A protein surface that mixes hydrocarbon with charge poses a difficult problem: a binder must cover the nonpolar side chains without stranding polar groups away from water. The target here, a DUF3833 family protein from Polymorphobacter sp., offers such a surface, with strands rich in leucine, valine and alanine bordered by loops carrying proline, methionine and charged residues. Every structure and outcome described here is computed, and none has been measured.

Target sequence: MRTNWGFMAALLLSGCVTPMALDGFDHAGLVLRPEQFFAGKTHGWGVLQTRGGRPSRQFEVSGEGETDAQGRFHLRQTVRWNDGSRTAREWVMTREGASGYRATLTDAKGPVTAAVRGNVFHLRYRLADPAVVMEQYLYLQADGVTVLNTGTVTAMGVPVAHLSERIVRIVPAQP

Starting binder, a 63-residue minibinder: MIRRRDLNPEFRELRRELYRKYGAELVDAFLEILDMLEDDFGIIPTIEQMKAVFKNFAAYELA

Here is the predicted structure of the unmutated complex.
């Protein structure tokens, strides 16, 4: 007469566990908006490595983002590689609906796919013809000031490199 | 100018076999993809990745 209630209670308790650990804000959900996160100054540190786990190159990215009078978000980036070389690029992004963005990137070959789903910003674009493609997933962290960025480079559909980067908002020193 | 991949005996054998089997026009175009990956992105694929890329590249070019 007593065993059935104990089993039902245990099953209900185990079903209620939700991993909500990292949200430091009193909000219903975590949403990554590139025009919000990258506004002002950001800095990233990352690696680009071949398949097989060995880093090929290390890099830092200084970003500066602003929205123009037409509502287009501009993100200018300077990438500094560990061999001392530098590359510069600019994103231009305009929000289109709840999840989509119209986006361009310096030197990208053809259209950029750009969309947000919750805390994730998804990017896909061709780096070079005929089919060298970058696909990235950016994950806003619960602190609201950190993004973890992962990317895969494919050549003719074959994964040939992996990108990992930590990006932080640069908060001005106390005035 | 010597590329890092050219120092790899396994790559040299792969290249020789591809030239013999597919001819210079297709293989030279494939090598340009490998060159661009290294020069522009710092990516040197493994031999197995090179074989898989070539297979798909050849299928694309011959379609």
């Amino acid at each position: 007469m007593r065993t059935n209630w104990g089993f039902m209670a245990a099953l209900l308790l185990s079903g209620c566990v939700t991993p909500m650990a990292l949200d430091g804000f009193d909000h219903a959900g975590l949403v990554l908006r590139p025009e919000q996160f990258f506004a002002g100054k950001t800095h990233g540190w990352g690696v680009l490595q071949t398949r097989g786990g060995r880093p090929s190159r290390q890099f830092e990215v200084s970003g500066e983002g602003e929205t123009d009078a037409q509502g287009r978000f501009h993100l200018r980036q300077t990438v500094r590689w560990n061999d001392g070389s530098r590359t510069a690029r600019e994103w231009v992004m305009t929000r289109e609906g709840a999840s989509g963005y119209r986006a361009t990137l310096t030197d990208a070959k053809g259209p950029v796919t750009a969309a947000v789903r919750g805390n994730v910003f998804h990017l896909r674009y061709r780096l070079a013809d005929p089919a060298v493609v970058m696909e990235q997933y950016l994950y806003l962290q619960a602190d609201g000031v950190t993004v973890l960025n992962t990317g895969t480079v494919t050549a003719m559909g074959v994964p040939v490199a992996h990108l990992s980067e930590r990006i932080v908002r640069i908060v001005p020193a106390q005035p | 100018m010597i590329r890092r991949r050219d120092l790899n005996p396994e790559f040299r054998e792969l290249r020789r076999e591809l030239y013999r089997k597919y001819g210079a026009e297709l293989v030279d175009a494939f090598l340009e993809i490998l060159d661009m990956l290294e020069d522009d992105f710092g990516i040197i694929p493994t031999i197995e990745q090179m074989k898989a890329v070539f297979k798909n590249f050849a299928a694309y070019e011959l379609a």

Helix 2 of the binder lies against target L127, A128, P130, V132 and A155. The following loop covers target V153, V160 and A161, and helix 3 runs along target A155 to P159. All mutations are in the binder, and each step is judged against the baseline, the best design so far.

## Step 1: F41W and V53W

Together, F41W and V53W are predicted to weaken binding greatly. In the baseline, F41 of helix 2 rests on target L127 and A128, and V53 of helix 3 on target A155, M156 and V158. The variant has no reliable bound structure. Tryptophan may be too bulky at either position, and the pair is discarded.

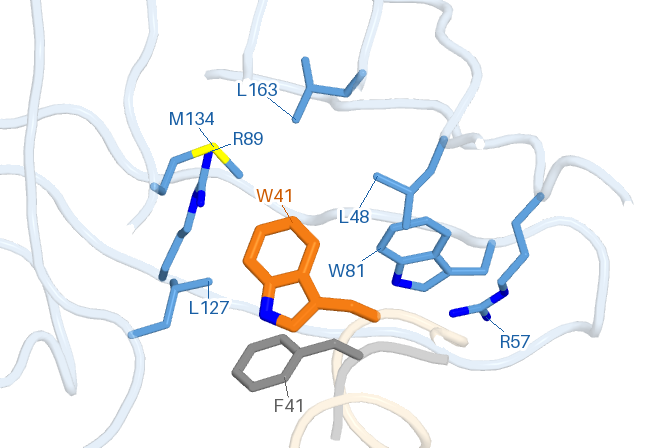
F41W near target L48, R57 and L127, with the old side chain in gray, the new one in orange and target residues in blue. In every panel, a dashed line is a polar contact in that particular model; a bond that most other predictions lack is treated as absent in the text.

## Step 2: Q49E and K55E

Q49E and K55E, both in helix 3, bring a predicted gain and enter the baseline. Q49 hydrogen-bonds to the backbone of target P159, whereas E49 lies against target V158 and V160. Position 55 makes no lasting contact either way. Added negative charge may suit the site's arginines, although neither mutation can be credited alone.

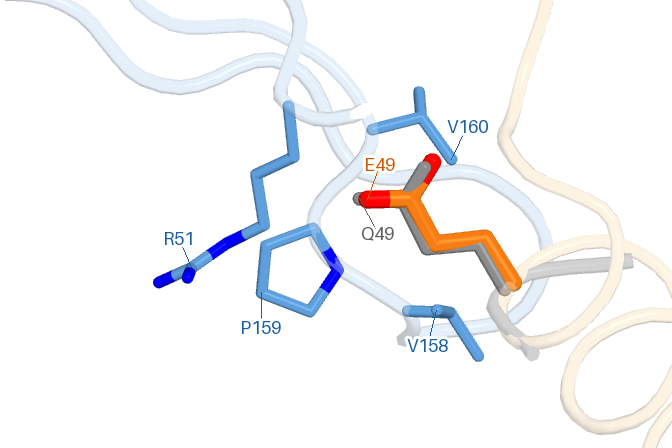
Q49E with target R51, V158, P159 and V160.

## Step 3: P45R and E49D

With P45R and E49D, predicted affinity decreases sharply. Loop residue P45 and E49 both touch target V160 in the baseline, but the variant cannot be placed with confidence. Removing proline may loosen the loop, and aspartate may be too short to reach V158 and V160.

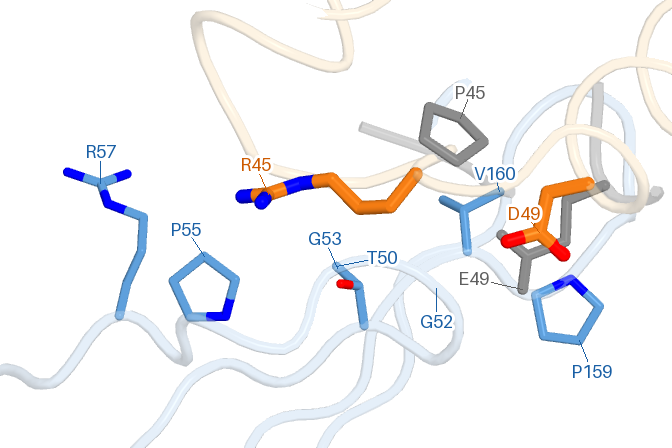
P45R and E49D, overlaid on the earlier pose, near target T50, R57, P159 and V160.

## Step 4: F41E and E49R

The combination of F41E and E49R is predicted to be severely damaging, and no dependable complex emerges. One mutation puts a carboxylate where a ring covered target L127 and A128; the other reverses the charge beside target V158 and V160. Either could be responsible.

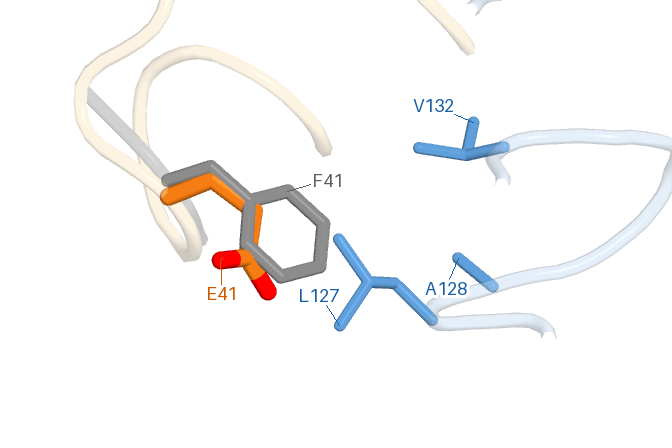
F41E, overlaid on the earlier pose, with target L127, A128 and V132.

## Step 5: I33F and I44Y

A variant carrying I33F and I44Y is predicted to bind far worse. In the baseline, I33 of helix 2 contacts target P130, while loop residue I44 only grazes target T50. Both replacements are larger, but without a trustworthy pose the contacts cannot explain the result.

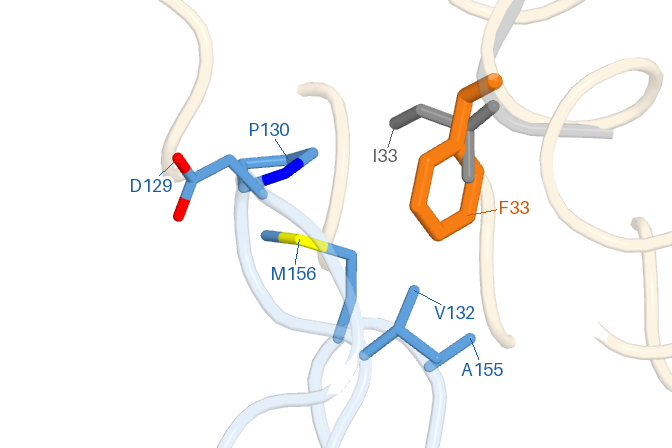
I33F, overlaid on the earlier pose, near target P130, V132, A155 and M156.

## Step 6: F57N

F57N alone produces a large predicted loss. F57, in helix 3, lies against target M156, and with asparagine the binder has no well-defined placement. Methionine's flexible thioether is a good partner for an aromatic face, which a small polar amide probably cannot replace.

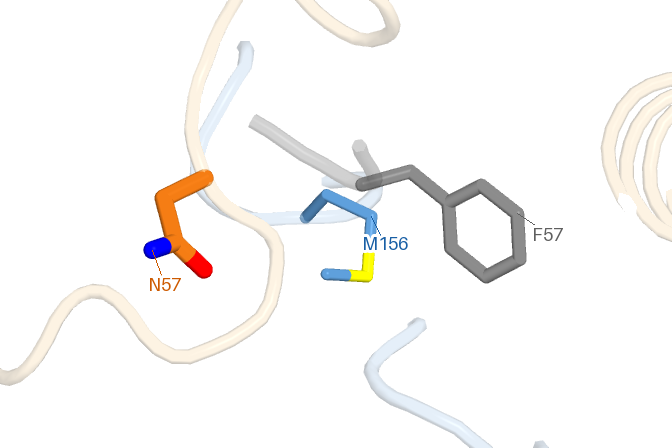
F57N, overlaid on the earlier pose, beside target M156.

## Step 7: F41D and F57N

Pairing F41D with F57N is predicted to weaken binding severely, again leaving the pose uncertain. The rings that covered target L127, A128 and M156 are gone. Since F57N does comparable harm alone, this step says little about aspartate at position 41.

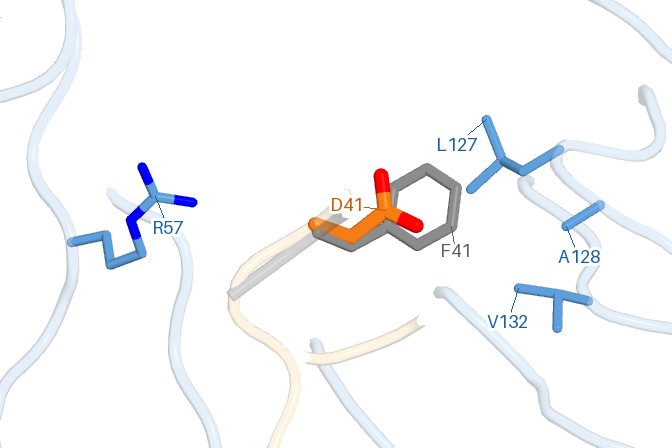
F41D, overlaid on the earlier pose, with target R57, L127, A128 and V132.

## Step 8: I44Y

On its own, I44Y is predicted to be advantageous, and it joins the baseline. Where isoleucine hardly reached target T50, Y44 uses its backbone to hydrogen-bond with T50 and with the backbone of target G52, against which it also packs. Glycine leaves its main chain exposed, and tyrosine plausibly helps the two loops settle together. I44Y by itself therefore does not account for step 5.

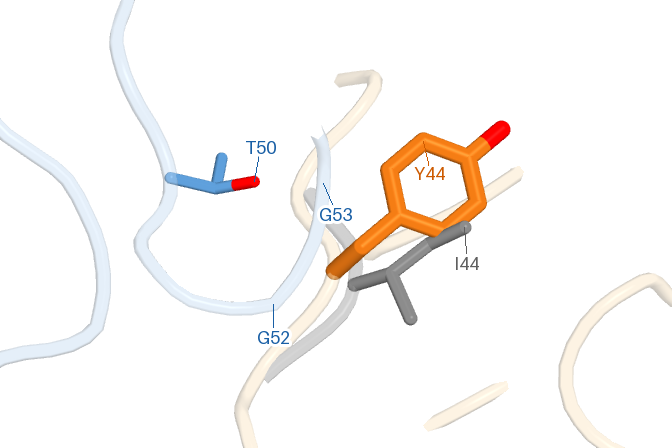
I44Y with target T50, G52 and G53, the old binder overlaid on the new pose.

## Step 9: Y44F and T46V

Predicted affinity falls steeply with Y44F and T46V. In the baseline, Y44 engages target T50 and G52, and T46 leans on target R51; the variant yields no credible arrangement. Each mutation removes a hydroxyl while roughly preserving shape, suggesting that polarity matters somewhere in this loop.

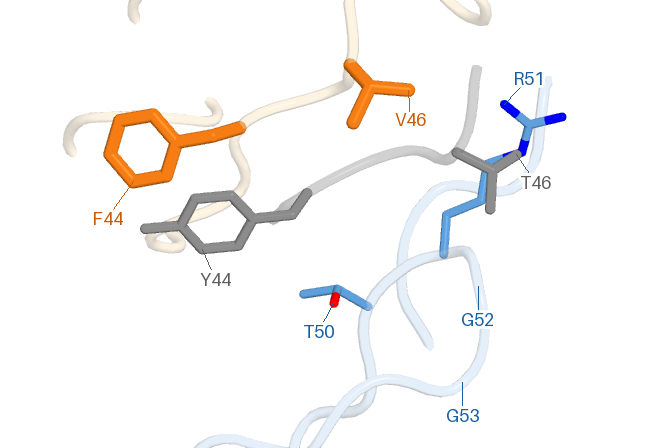
Y44F and T46V beside target T50, R51, G52 and G53.

## Step 10: I33F and V53I

I33F with V53I is predicted to strengthen binding, and both are carried forward. I33 touched only target P130, whereas F33 also reaches V132, A155 and M156. I53 keeps valine's partners, target A155, M156 and V158. Elsewhere, binder N56 now packs against M156 and binder Y60 against P130, although binder R4 approaches the like-charged target R54.

This design differs from that of step 5 only by V53I, so the benefit of F33 appears to depend on isoleucine at 53. The extra carbon may complete the packing around A155 and M156, though the contacts alone do not establish this.

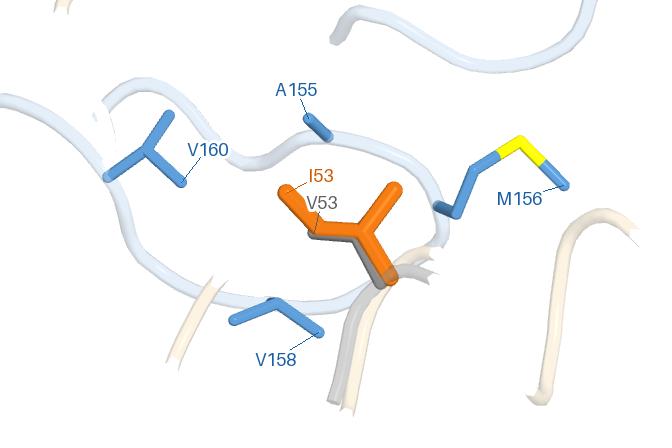
V53I with target A155, M156, V158 and V160.

## Step 11: Y44R and E49L

Y44R and E49L result in a predicted loss. In the current baseline, Y44 also packs against and hydrogen-bonds to target R54, and E49 forms a salt bridge with target R51. R44 gives up the hydrogen bonds and sets a positive charge beside R54. L49 touches R51 without pairing with its charge, and leaves target V158 and V160. Binder I43 and P45 also lose contact with target V153 and V160, respectively. Poorer charge complementarity is a likely contributor.

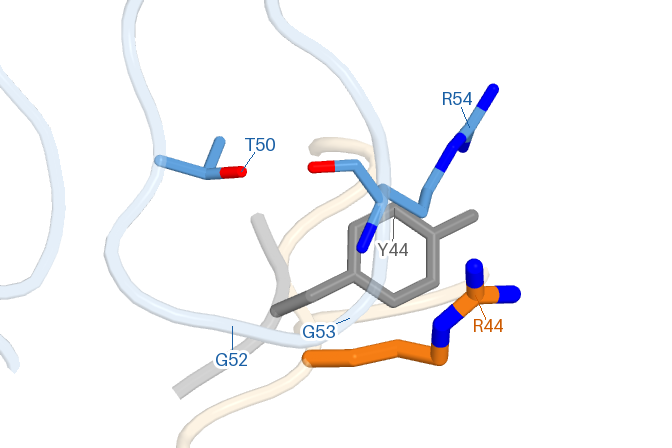
Y44R near target T50, G52, G53 and R54.

## Step 12: L37M and Y44D

L37M and Y44D are predicted to be tolerated, with essentially no change, so the baseline stands. In helix 2, M37 keeps leucine's contact with target A155 but trades V132 for V160. D44 loses tyrosine's contacts with target T50 and G52 and forms a salt bridge with target R54. Charge pairing may compensate for the lost hydrogen bonds, although the two mutations could also offset each other.

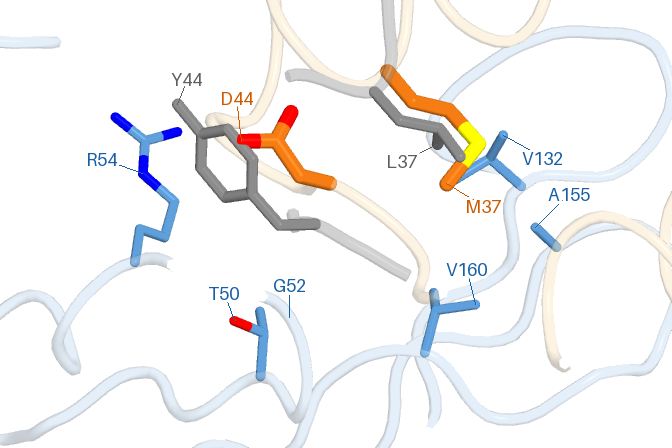
L37M and Y44D with target T50, G52, R54, V132, A155 and V160.

## Step 13: N56W

The N56W variant is predicted to bind much worse. N56, in helix 3, touches target M156 and hydrogen-bonds to its backbone. W56 instead lies on target L127, V132, V153, V160 and A161, with the binder in a different pose. The indole seems to take over a surface that other binder residues covered, so its new contacts come at the expense of the original arrangement.

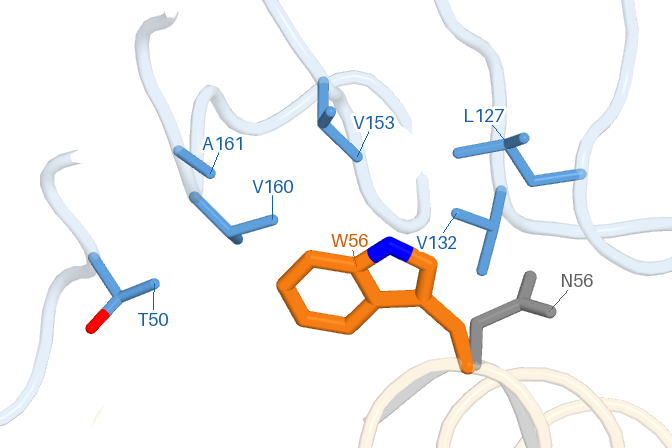
N56W with target L127, V132, V153, V160 and A161, the old binder overlaid on the new pose.

## Step 14: I53K

I53K is predicted to be highly damaging. Isoleucine sits against target A155, M156 and V158, whereas lysine leaves no convincing bound model. Burying an ammonium group among these nonpolar residues would probably cost hydration with no compensating charge.

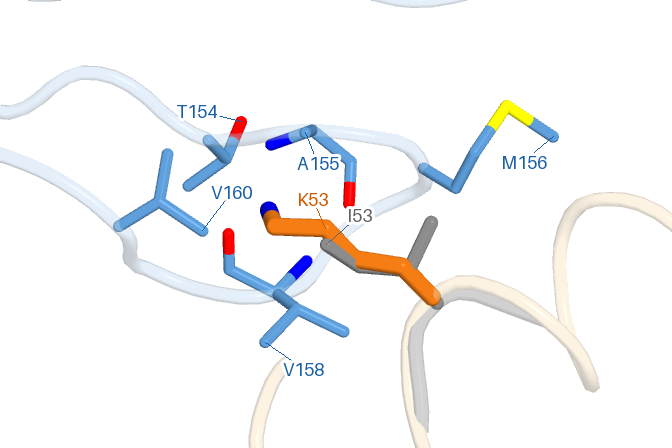
I53K, overlaid on the earlier pose, near target A155, M156, V158 and V160.

## Step 15: T46R and A52V

Introducing T46R and A52V greatly decreases predicted affinity. V52 in helix 3 retains alanine's contact with target V158. R46 still touches target R51 and reaches G52, but brings like charges together, and binder Y44 loses its hydrogen bonds to target T50 and G52. Repulsion between the loops is a plausible cause, although added bulk at 52 may contribute.

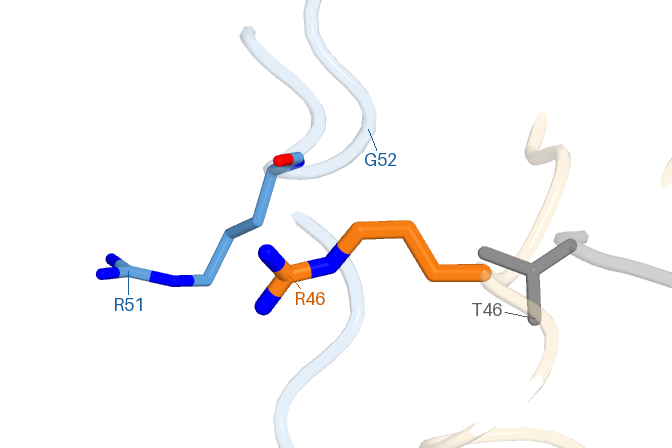
T46R beside target R51 and G52.

## Step 16: F41I and N56L

A large predicted loss follows F41I and N56L. F41 covers target L127 and A128, and its backbone hydrogen-bonds to target R57; I41 touches L127 and V132 and lacks that bond. L56 stays against target M156 but cannot reproduce asparagine's hydrogen bond. Binder Y44 also parts from target T50, and binder F57 from M156. Hydrophobicity alone evidently does not preserve the fit.

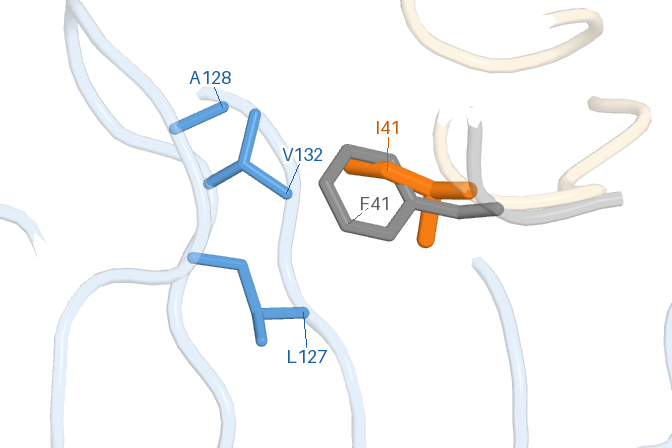
F41I with target L127, A128 and V132.

## Step 17: R4P and F57V

R4P and F57V are predicted to weaken binding. P4, in a loop near the binder's N-terminus, removes the like-charge approach to target R54 and scarcely touches it. V57 still meets target M156, but binder Y44 no longer packs on target T50. Any electrostatic relief may be outweighed by valine's smaller surface or by proline's constraint on the backbone.

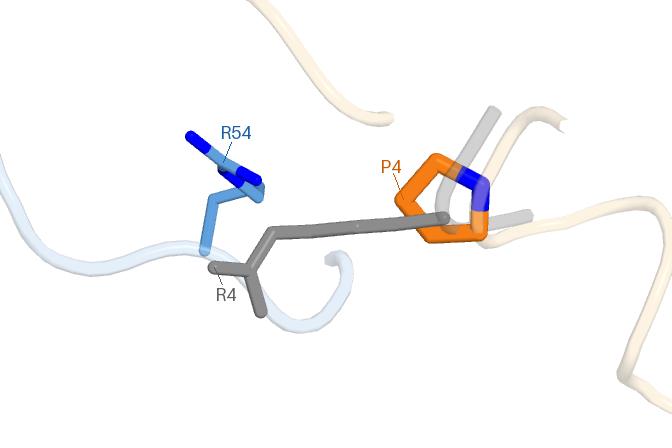
R4P near target R54.

## The resulting design

The best design is that of step 10, which carries I33F, I44Y, Q49E, V53I and K55E. It is predicted to bind far better than the starting binder, and its interface is modelled with confidence.

Final sequence: MIRRRDLNPEFRELRRELYRKYGAELVDAFLEFLDMLEDDFGIYPTIEEMKAIFENFAAYELA

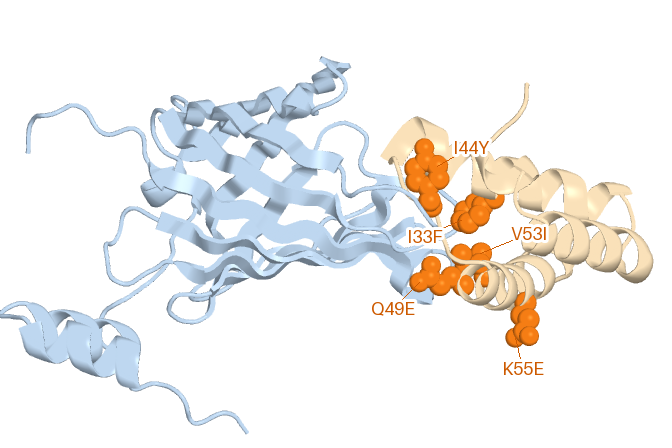
The final complex, with the target in pale blue, the binder in pale orange and side chains that differ from the start as orange spheres.

## What the target asks of a binder

The predictions favor closely fitted hydrophobic side chains over the target's nonpolar patch. Binder F33 and I53 work as a pair around target A155 and M156, with F57 also covering M156. Binder F41 covers target L127 and A128, L37 meets V132 and A155, and I43 and P45 cover V160. A small polar residue such as binder N56 suits the backbone of target M156.

Along the target loop from T50 to R54, the predictions favor polar or acidic partners: tyrosine at binder position 44, with aspartate tolerated alongside M37, threonine at 46, and glutamate at 49 opposite target R51.

The clearest things to avoid are lysine at binder position 53, asparagine at 57, tryptophan at 56, and F33 with valine left at 53. On the weaker evidence of paired mutations, the predictions also disfavor replacing F41 or P45, and placing arginine at 44, 46 or 49, close to the target's own positive charges.